# Designing a minibinder against a bacterial DNA methylase

A phenylalanine, its aromatic ring at the very end of the sequence, marks one edge of the site considered here. Nearby lies a helical stretch rich in alanine and serine, with a tyrosine and a few acidic residues around it. The target is a DNA methylase from Gammaproteobacteria, or possibly one domain of it.

Target sequence: MGKNITAQELGIDLVQGGEGALFKWLLASFLMGKRIRAQAAVQTYQVIVDRHGRDTPGKLAACSSQELVRMLGEGGYARYDESTAVRLLALANKLMDEYGGTVSAMSAASADRREFEKRLRDFNGIGPKTAEIFMAEAGEVLF

The binder has 65 residues, arranged as two helices joined by a loop.

Starting design: SELERQYAEARARHETLSRILKENPGNAGEPAIIRVKAMYDEITQTVLRLQKLVAAERRRRAAQQ

A model of the two together, with the target as the first chain:
Amino acid sequence: MGKNITAQELGIDLVQGGEGALFKWLLASFLMGKRIRAQAAVQTYQVIVDRHGRDTPGKLAACSSQELVRMLGEGGYARYDESTAVRLLALANKLMDEYGGTVSAMSAASADRREFEKRLRDFNGIGPKTAEIFMAEAGEVLF
Amino acid sequence: SELERQYAEARARHETLSRILKENPGNAGEPAIIRVKAMYDEITQTVLRLQKLVAAERRRRAAQQ
């Protein structure tokens, strides 16, 4: 049973980092929730956020799918890169369109953790594993 | 409790502002919509603060039983 990489190990301060930290952790959780090597998921997160500065929904959504495929390749996330790029754009746009661009607003719209998890699972490409990874650290921050 | 009342009120306002934004998707540049978005962002933070205060109050009450 493998151990998930923590938000702290990625330099994400969920306690003090506000909306930016919550979005970054969602992005990291999305990448780690696939059947892809943990190292590739971590490296890809760092490429998107640290190297290319796409650390908000607006900045991520401004990428073309081709740009995201290149970033995925830079991180070694080559399997499923085209579908992952599409899903990353969809994730960013849905958050902006439905929740004002923040994870906090989705939490505010949710009566409890269970409802929040249902909303989270409604994003294309977010399955049980991604939701589990995200909630392991963000749940206490949000609820 | 007073906290629970404030929380319910804040959530209702959050829902109202959310609906206004969703009903006006192409109007993001309009001054009135910009004001609504600012109010939405503010009430989001209020709801989260009250959510935590209510949770703490409920834990405190449970521990006193």

All structures and binding effects described here come from computation, and none has been measured in a laboratory. Each candidate makes one change to the incumbent, the best design so far, and is compared with it. The first incumbent is the starting design, which cannot be placed on the target with any confidence.

## Histidine 14 to tryptophan

What happens when histidine 14, in the binder's first helix, changes to tryptophan? Predicted affinity is lower. The larger ring system offers more nonpolar surface, but the binder finds no reliable position with either residue, so there are no contacts to explain the drop. The starting design remains the incumbent.

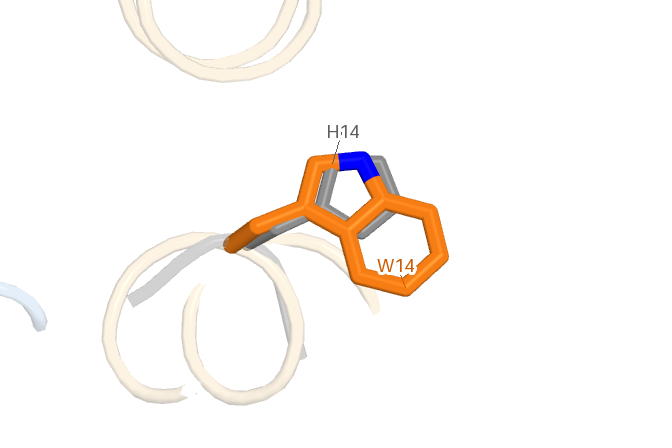
Histidine 14 to tryptophan, with the old binder laid onto the new pose and the old side chain gray and the new one orange; target residues, blue in these close-ups, are too distant to be drawn. The close-ups each come from a single predicted structure, whose polar contacts are dashed; the description keeps to bonds found in a majority of the models.

## Arginine 11 to tyrosine

How does the binder respond to changing arginine 11 to tyrosine, a turn earlier in the same helix? This candidate is a poorer predicted binder and is set aside. A flexible, positive side chain gives way to a neutral aromatic one, but the binder's placement stays uncertain, and the loss cannot be traced to a particular interaction.

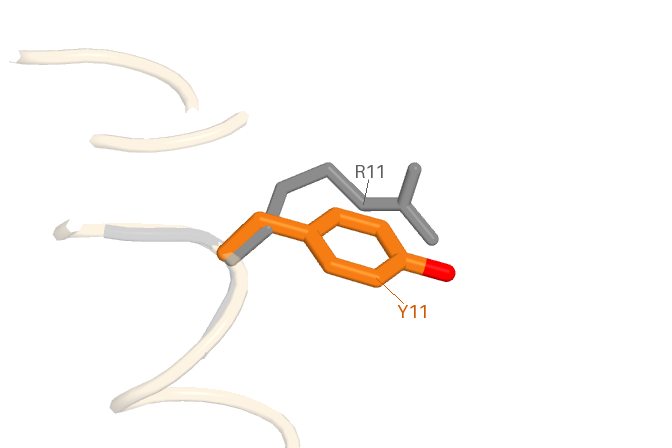
Arginine 11 to tyrosine, with the old binder laid onto the new pose and no target residue near enough to draw.

## Glutamine 51 to serine

What comes of changing glutamine 51 to serine in the binder's second helix? The change is predicted to diminish binding. Serine is still polar, though it has much less reach. Neither version settles on the target, so the cause remains open and glutamine stays.

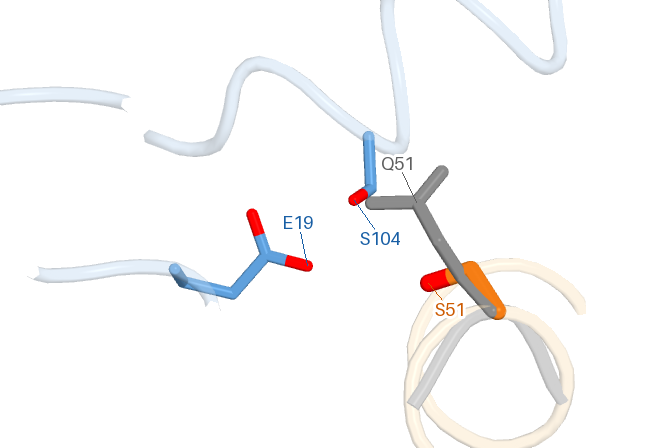
Glutamine 51 to serine, with the old binder laid onto the new pose, beside target Glu19 and Ser104.

## Threonine 44 to leucine

Suppose threonine 44, midway along the second helix, changes to leucine: how does the design fare? Its predicted affinity falls. Leucine generally suits a helix better than threonine does, but it is also bulkier and has no hydroxyl. With no dependable pose before or after, we cannot tell which property matters. The incumbent keeps threonine.

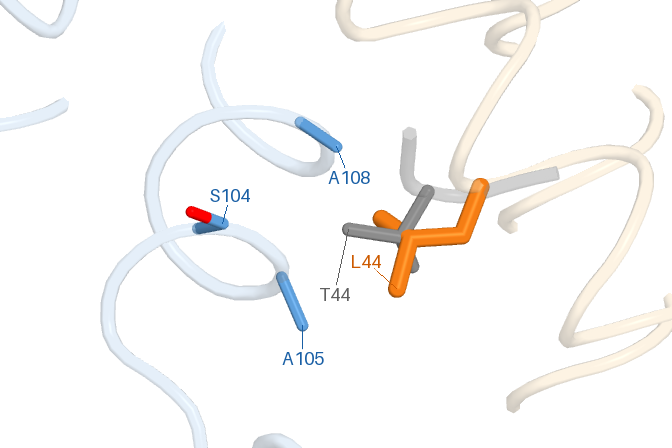
Threonine 44 to leucine, shown with target Ser104, Ala105 and Ala108.

## Histidine 14 to phenylalanine

What does changing histidine 14 to phenylalanine do? It is predicted to boost binding, and this candidate becomes the incumbent. The binder now takes up a defined position, with Phe14 resting against target Ala105, Ala108 and Ala109.

Alanines have only a methyl group for a side chain, so a cluster of them makes a low, nonpolar patch on a helix. A phenyl ring can plausibly cover that patch without burying polar atoms, as histidine would. Since tryptophan did not help, the size and shape of the ring probably matter too.

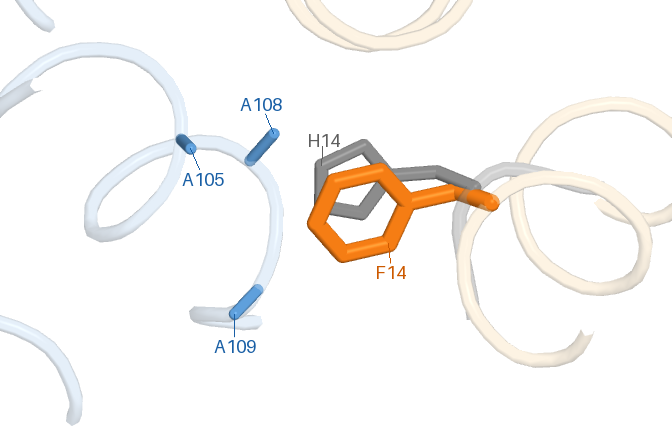
Histidine 14 to phenylalanine, shown with target Ala105, Ala108 and Ala109.

## Leucine 48 to phenylalanine

How about changing leucine 48 to phenylalanine in the second helix? The result is a poorer predicted binder. In the incumbent, Leu48 nestles against target Ser104, Ser107 and Ala108, whereas with phenylalanine the binder no longer has a trustworthy pose. The broad, rigid ring may not fit where the branched leucine does. Leucine is retained.

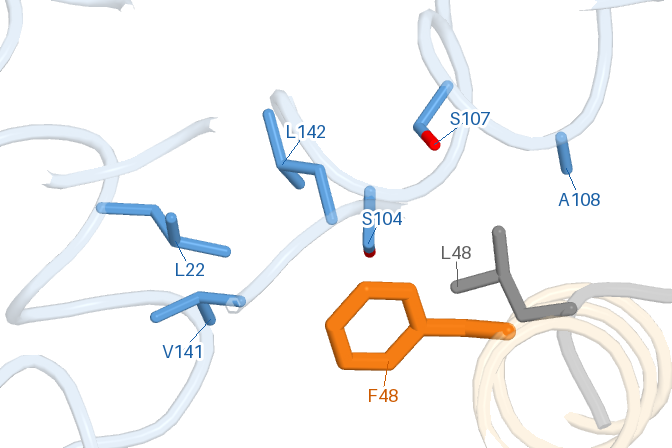
Leucine 48 to phenylalanine, shown with target Leu22, Ser104, Ser107, Ala108, Val141 and Leu142.

## Glutamine 45 to arginine

What follows from changing glutamine 45 to arginine, also in the second helix? Predicted affinity goes down. Gln45 only grazes target Glu19 and Ser104. One might expect arginine to pair with the glutamate, but it keeps no lasting contact with the target. Elsewhere, binder Gln51 comes to lie against target Phe143, which evidently does not compensate. The incumbent stands.

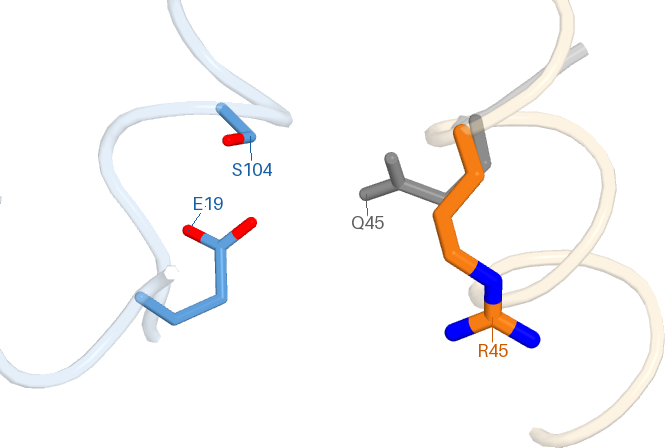
Glutamine 45 to arginine, shown with target Glu19 and Ser104.

## Methionine 39 to glutamine

What is the effect of changing methionine 39 to glutamine, earlier in the second helix? The candidate is a better predicted binder and takes over as incumbent. Neither side chain holds a steady contact with the target, though binder Lys52 newly leans on target Leu142. A polar residue at 39 may subtly alter how the helices sit, but the contacts do not establish a mechanism.

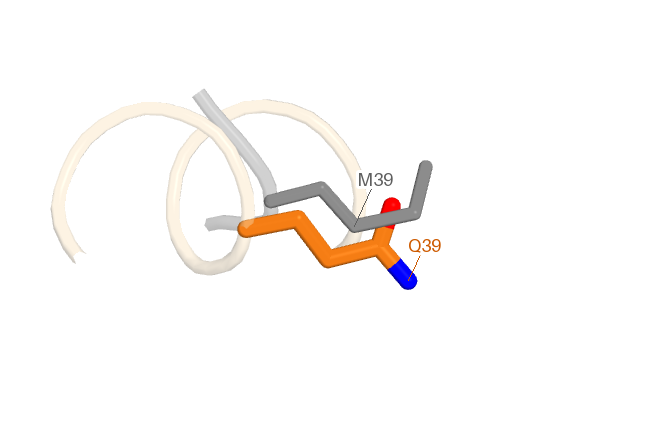
Methionine 39 to glutamine, with no target residue near enough to draw.

## Glutamine 45 to arginine, with Gln39 in place

How does glutamine 45 to arginine fare in this new background? Again it is predicted to diminish binding. In this incumbent, Gln45 forms a hydrogen bond with target Glu19, and arginine loses it without finding another partner. Binder Arg11 gains a hydrogen bond to the backbone of target Ser110, but the balance is still unfavorable, so glutamine stays.

Both attempts suggest that glutamine's length suits this spot. An opposite charge nearby is of little use unless the side chain can adopt a shape that meets it.

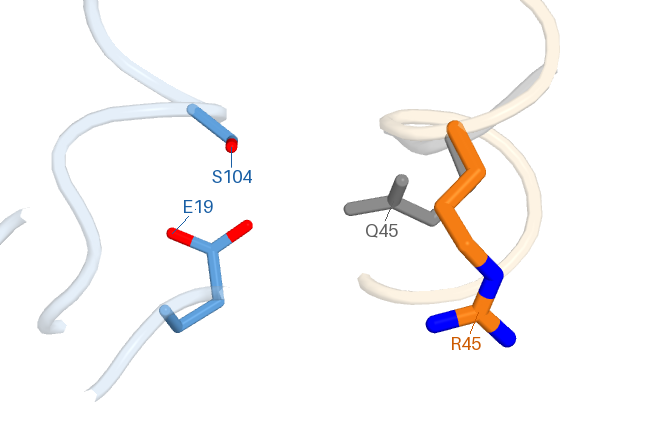
Glutamine 45 to arginine in the Gln39 background, shown with target Glu19 and Ser104.

## Glutamine 51 to arginine

And what if glutamine 51 changes to arginine? Predicted affinity is far higher, making this the new incumbent. Gln51 formed a hydrogen bond to the backbone of target Ser110. Arg51 keeps it, adds bonds to the backbone of Ser107 and Leu142 and to the Ser107 side chain, and lies against Phe143. Binder Lys52 gives up its contact with Leu142.

Near the ends of helices, backbone carbonyl oxygens often lack hydrogen-bond partners. Arginine's flat, positive guanidinium group can donate in several directions at once, and the side chain also sits well against an aromatic ring. That combination probably lets it bridge the end of the alanine-rich helix and the target's tail.

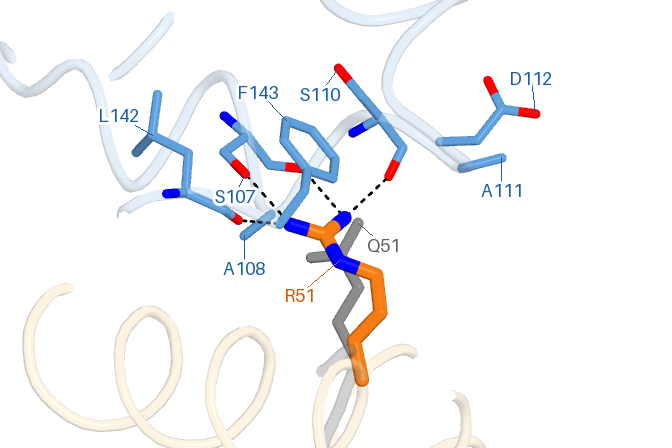
Glutamine 51 to arginine, shown with target Ser107, Ala108, Ser110, Ala111, Asp112, Leu142 and Phe143.

## Tyrosine 40 to phenylalanine

What happens if tyrosine 40 changes to phenylalanine, removing a hydroxyl from this second-helix side chain? Predicted affinity is about the same. Tyr40 touches target Tyr99 and Ala105, while Phe40 keeps only the alanine contact. The hydroxyl and the contact with Tyr99 therefore seem to contribute little. With nothing gained, the incumbent keeps tyrosine.

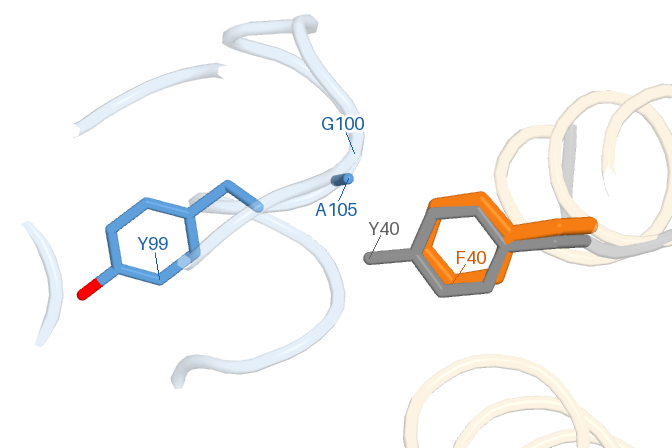
Tyrosine 40 to phenylalanine, shown with target Tyr99, Gly100 and Ala105.

## Phenylalanine 14 to tryptophan

How does the present design take a change of phenylalanine 14 to tryptophan? It becomes a far poorer predicted binder. Trp14 still reaches target Ala108 and Ala109 but loses Ala105. The disturbance also spreads: binder Lys22 parts from target Glu98, binder Tyr40 from Tyr99, and binder Val47 from Ala108. A new hydrogen bond between binder Gln45 and target Ser104 does not make up for this.

The larger ring probably props the binder away from a shallow surface, which would also fit tryptophan's earlier showing here. Phenylalanine stays.

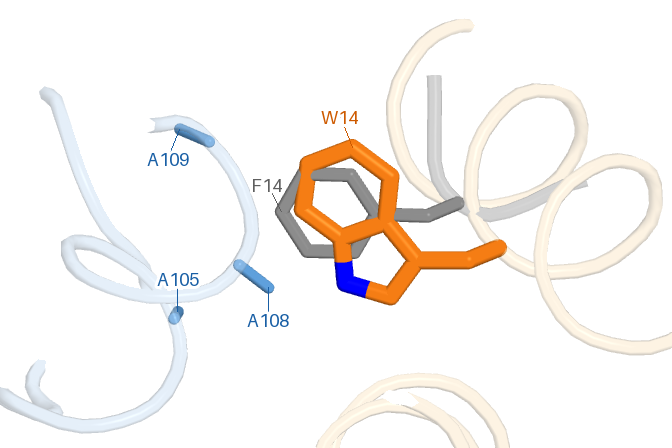
Phenylalanine 14 to tryptophan, shown with target Ala105, Ala108 and Ala109.

## Arginine 11 to tryptophan

What about changing arginine 11 to tryptophan? This is predicted to diminish binding, and arginine is kept. Both side chains form a hydrogen bond to the backbone of target Ala108, so the contacts do not account for the difference. Since tyrosine also lost ground here, arginine's charge or flexibility may suit the position better than an aromatic ring.

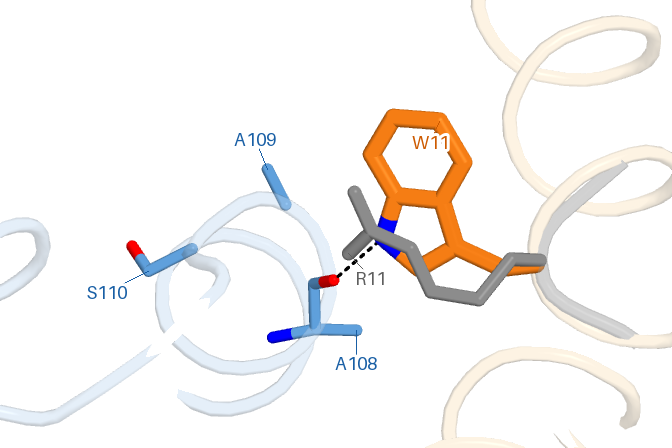
Arginine 11 to tryptophan, shown with target Ala108, Ala109 and Ser110.

## Arginine 51 to leucine

What results from changing arginine 51 to leucine? Predicted affinity is far lower, and the binder can no longer be placed reliably. Leucine is nonpolar and cannot replace arginine's hydrogen bonds to target Ser107, Ser110 and Leu142. A greasy side chain alone seems a poor match for this polar niche, even with Phe143 alongside. The incumbent is unchanged.

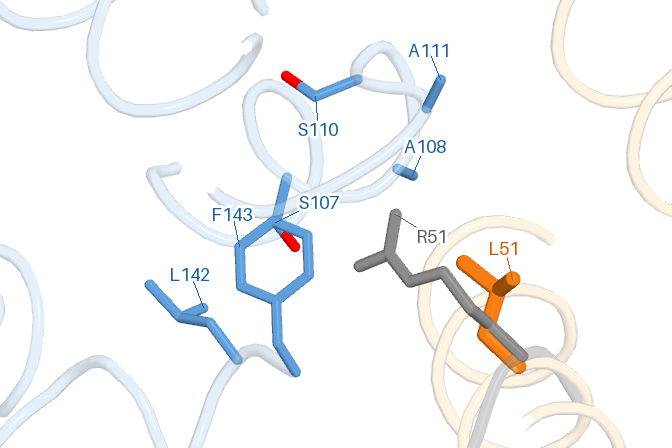
Arginine 51 to leucine, with the variant laid onto the earlier design's pose, beside target Ser107, Ala108, Ser110, Ala111, Leu142 and Phe143.

## Arginine 51 to lysine

How does the design fare when arginine 51 changes to lysine, which has the same charge? The candidate is a poorer predicted binder, though the loss is smaller than with leucine. Lys51 still bonds to the backbone of target Ser107 and Ser110 and lies against Phe143. It misses the Leu142 backbone and the Ser107 side chain. Its compact amino tip apparently cannot span the partners that a guanidinium can, so arginine remains.

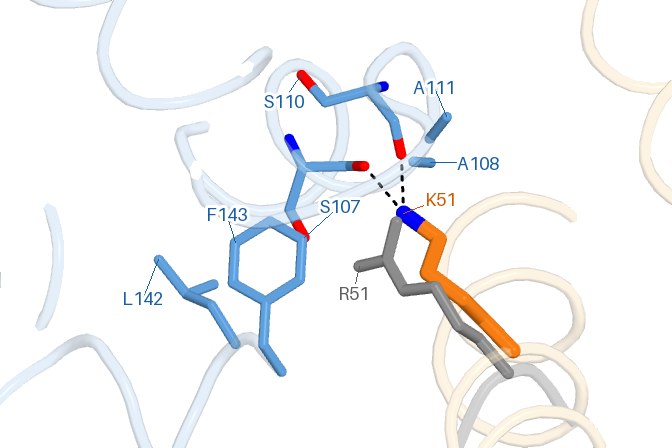
Arginine 51 to lysine, shown with target Ser107, Ala108, Ser110, Ala111, Leu142 and Phe143.

## Arginine 51 to serine

And if arginine 51 changes to serine? The change is predicted to diminish binding sharply and is not kept. Ser51 makes no lasting contact with the target, giving up both the hydrogen bonds and the contact with Phe143. It is probably too short to reach them. Taken together, the variants at 51 suggest that length and hydrogen-bond donation are both needed.

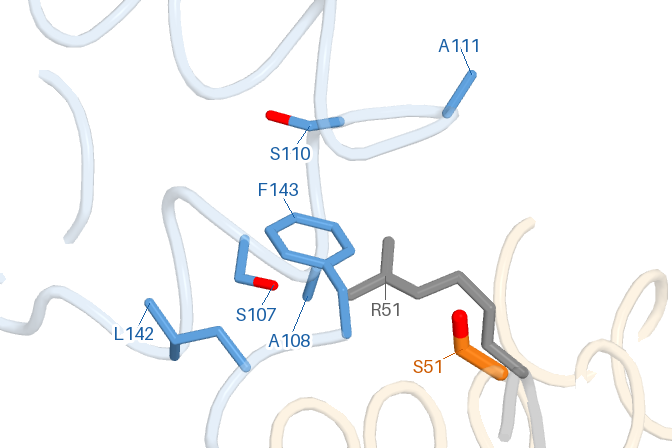
Arginine 51 to serine, shown with target Ser107, Ala108, Ser110, Ala111, Leu142 and Phe143.

## Proline 25 to alanine

What does changing proline 25 to alanine do in the loop between the binder's helices? Predicted affinity is essentially unchanged. Neither residue engages the target steadily, and the extra backbone freedom of alanine appears to matter little. The incumbent keeps proline.

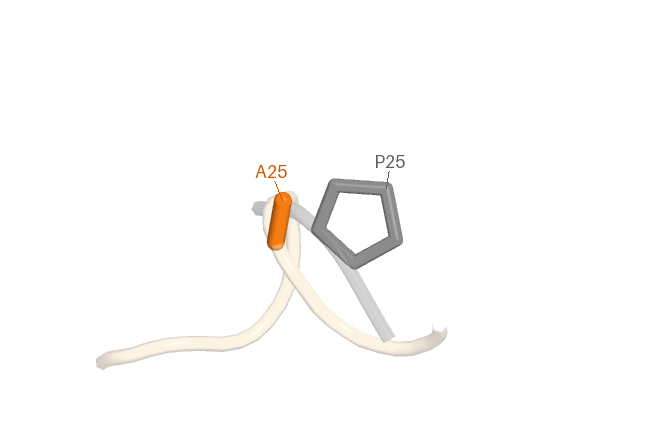
Proline 25 to alanine, with no target residue near enough to draw.

## The resulting design

The best design overall carries three changes: histidine 14 to phenylalanine, methionine 39 to glutamine, and glutamine 51 to arginine. It is a far better predicted binder than the starting design, and its interface is modelled with confidence.

Final design: SELERQYAEARARFETLSRILKENPGNAGEPAIIRVKAQYDEITQTVLRLRKLVAAERRRRAAQQ

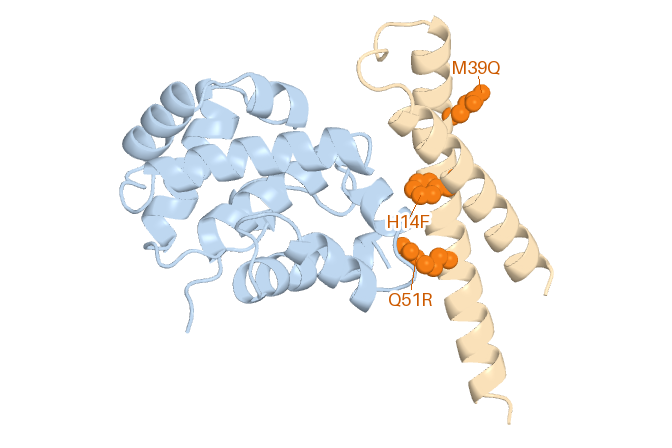
The whole final complex, with the target pale blue, the binder pale orange, and the side chains that differ from the start as orange spheres.

## What this target wants from a binder

The predictions favor two anchors. One is phenylalanine at binder position 14, a medium-sized nonpolar ring covering target Ala105, Ala108 and Ala109. The other is arginine at 51, a long hydrogen-bond donor that links target Ser107, Ser110 and Leu142 while lying against Phe143. Lysine is only a partial substitute.

Between the anchors, binder Thr44, Val47 and Leu48 fit against the target's small helical residues, and moderate size is favored where it was tested. Position 40 accepts tyrosine or phenylalanine against Ala105. At the edges, the predictions favor glutamine at 45 for target Glu19 and arginine at 11 for the Ala108 backbone, while glutamine at 39 helps without steady contact. The modelled interface also includes binder Lys22 against target Glu98, Lys37 bonding to the Gly100 backbone, and Lys52 bonding to the backbone of Glu140 and Val141 beside Phe143, though none of these lysines was varied.

The predictions argue against extra bulk over the shallow helix, such as tryptophan at 14 or phenylalanine at 48, and more tentatively leucine at 44. They also disfavor tyrosine or tryptophan at 11, arginine at 45 despite the nearby glutamate, and a short or purely nonpolar side chain at 51.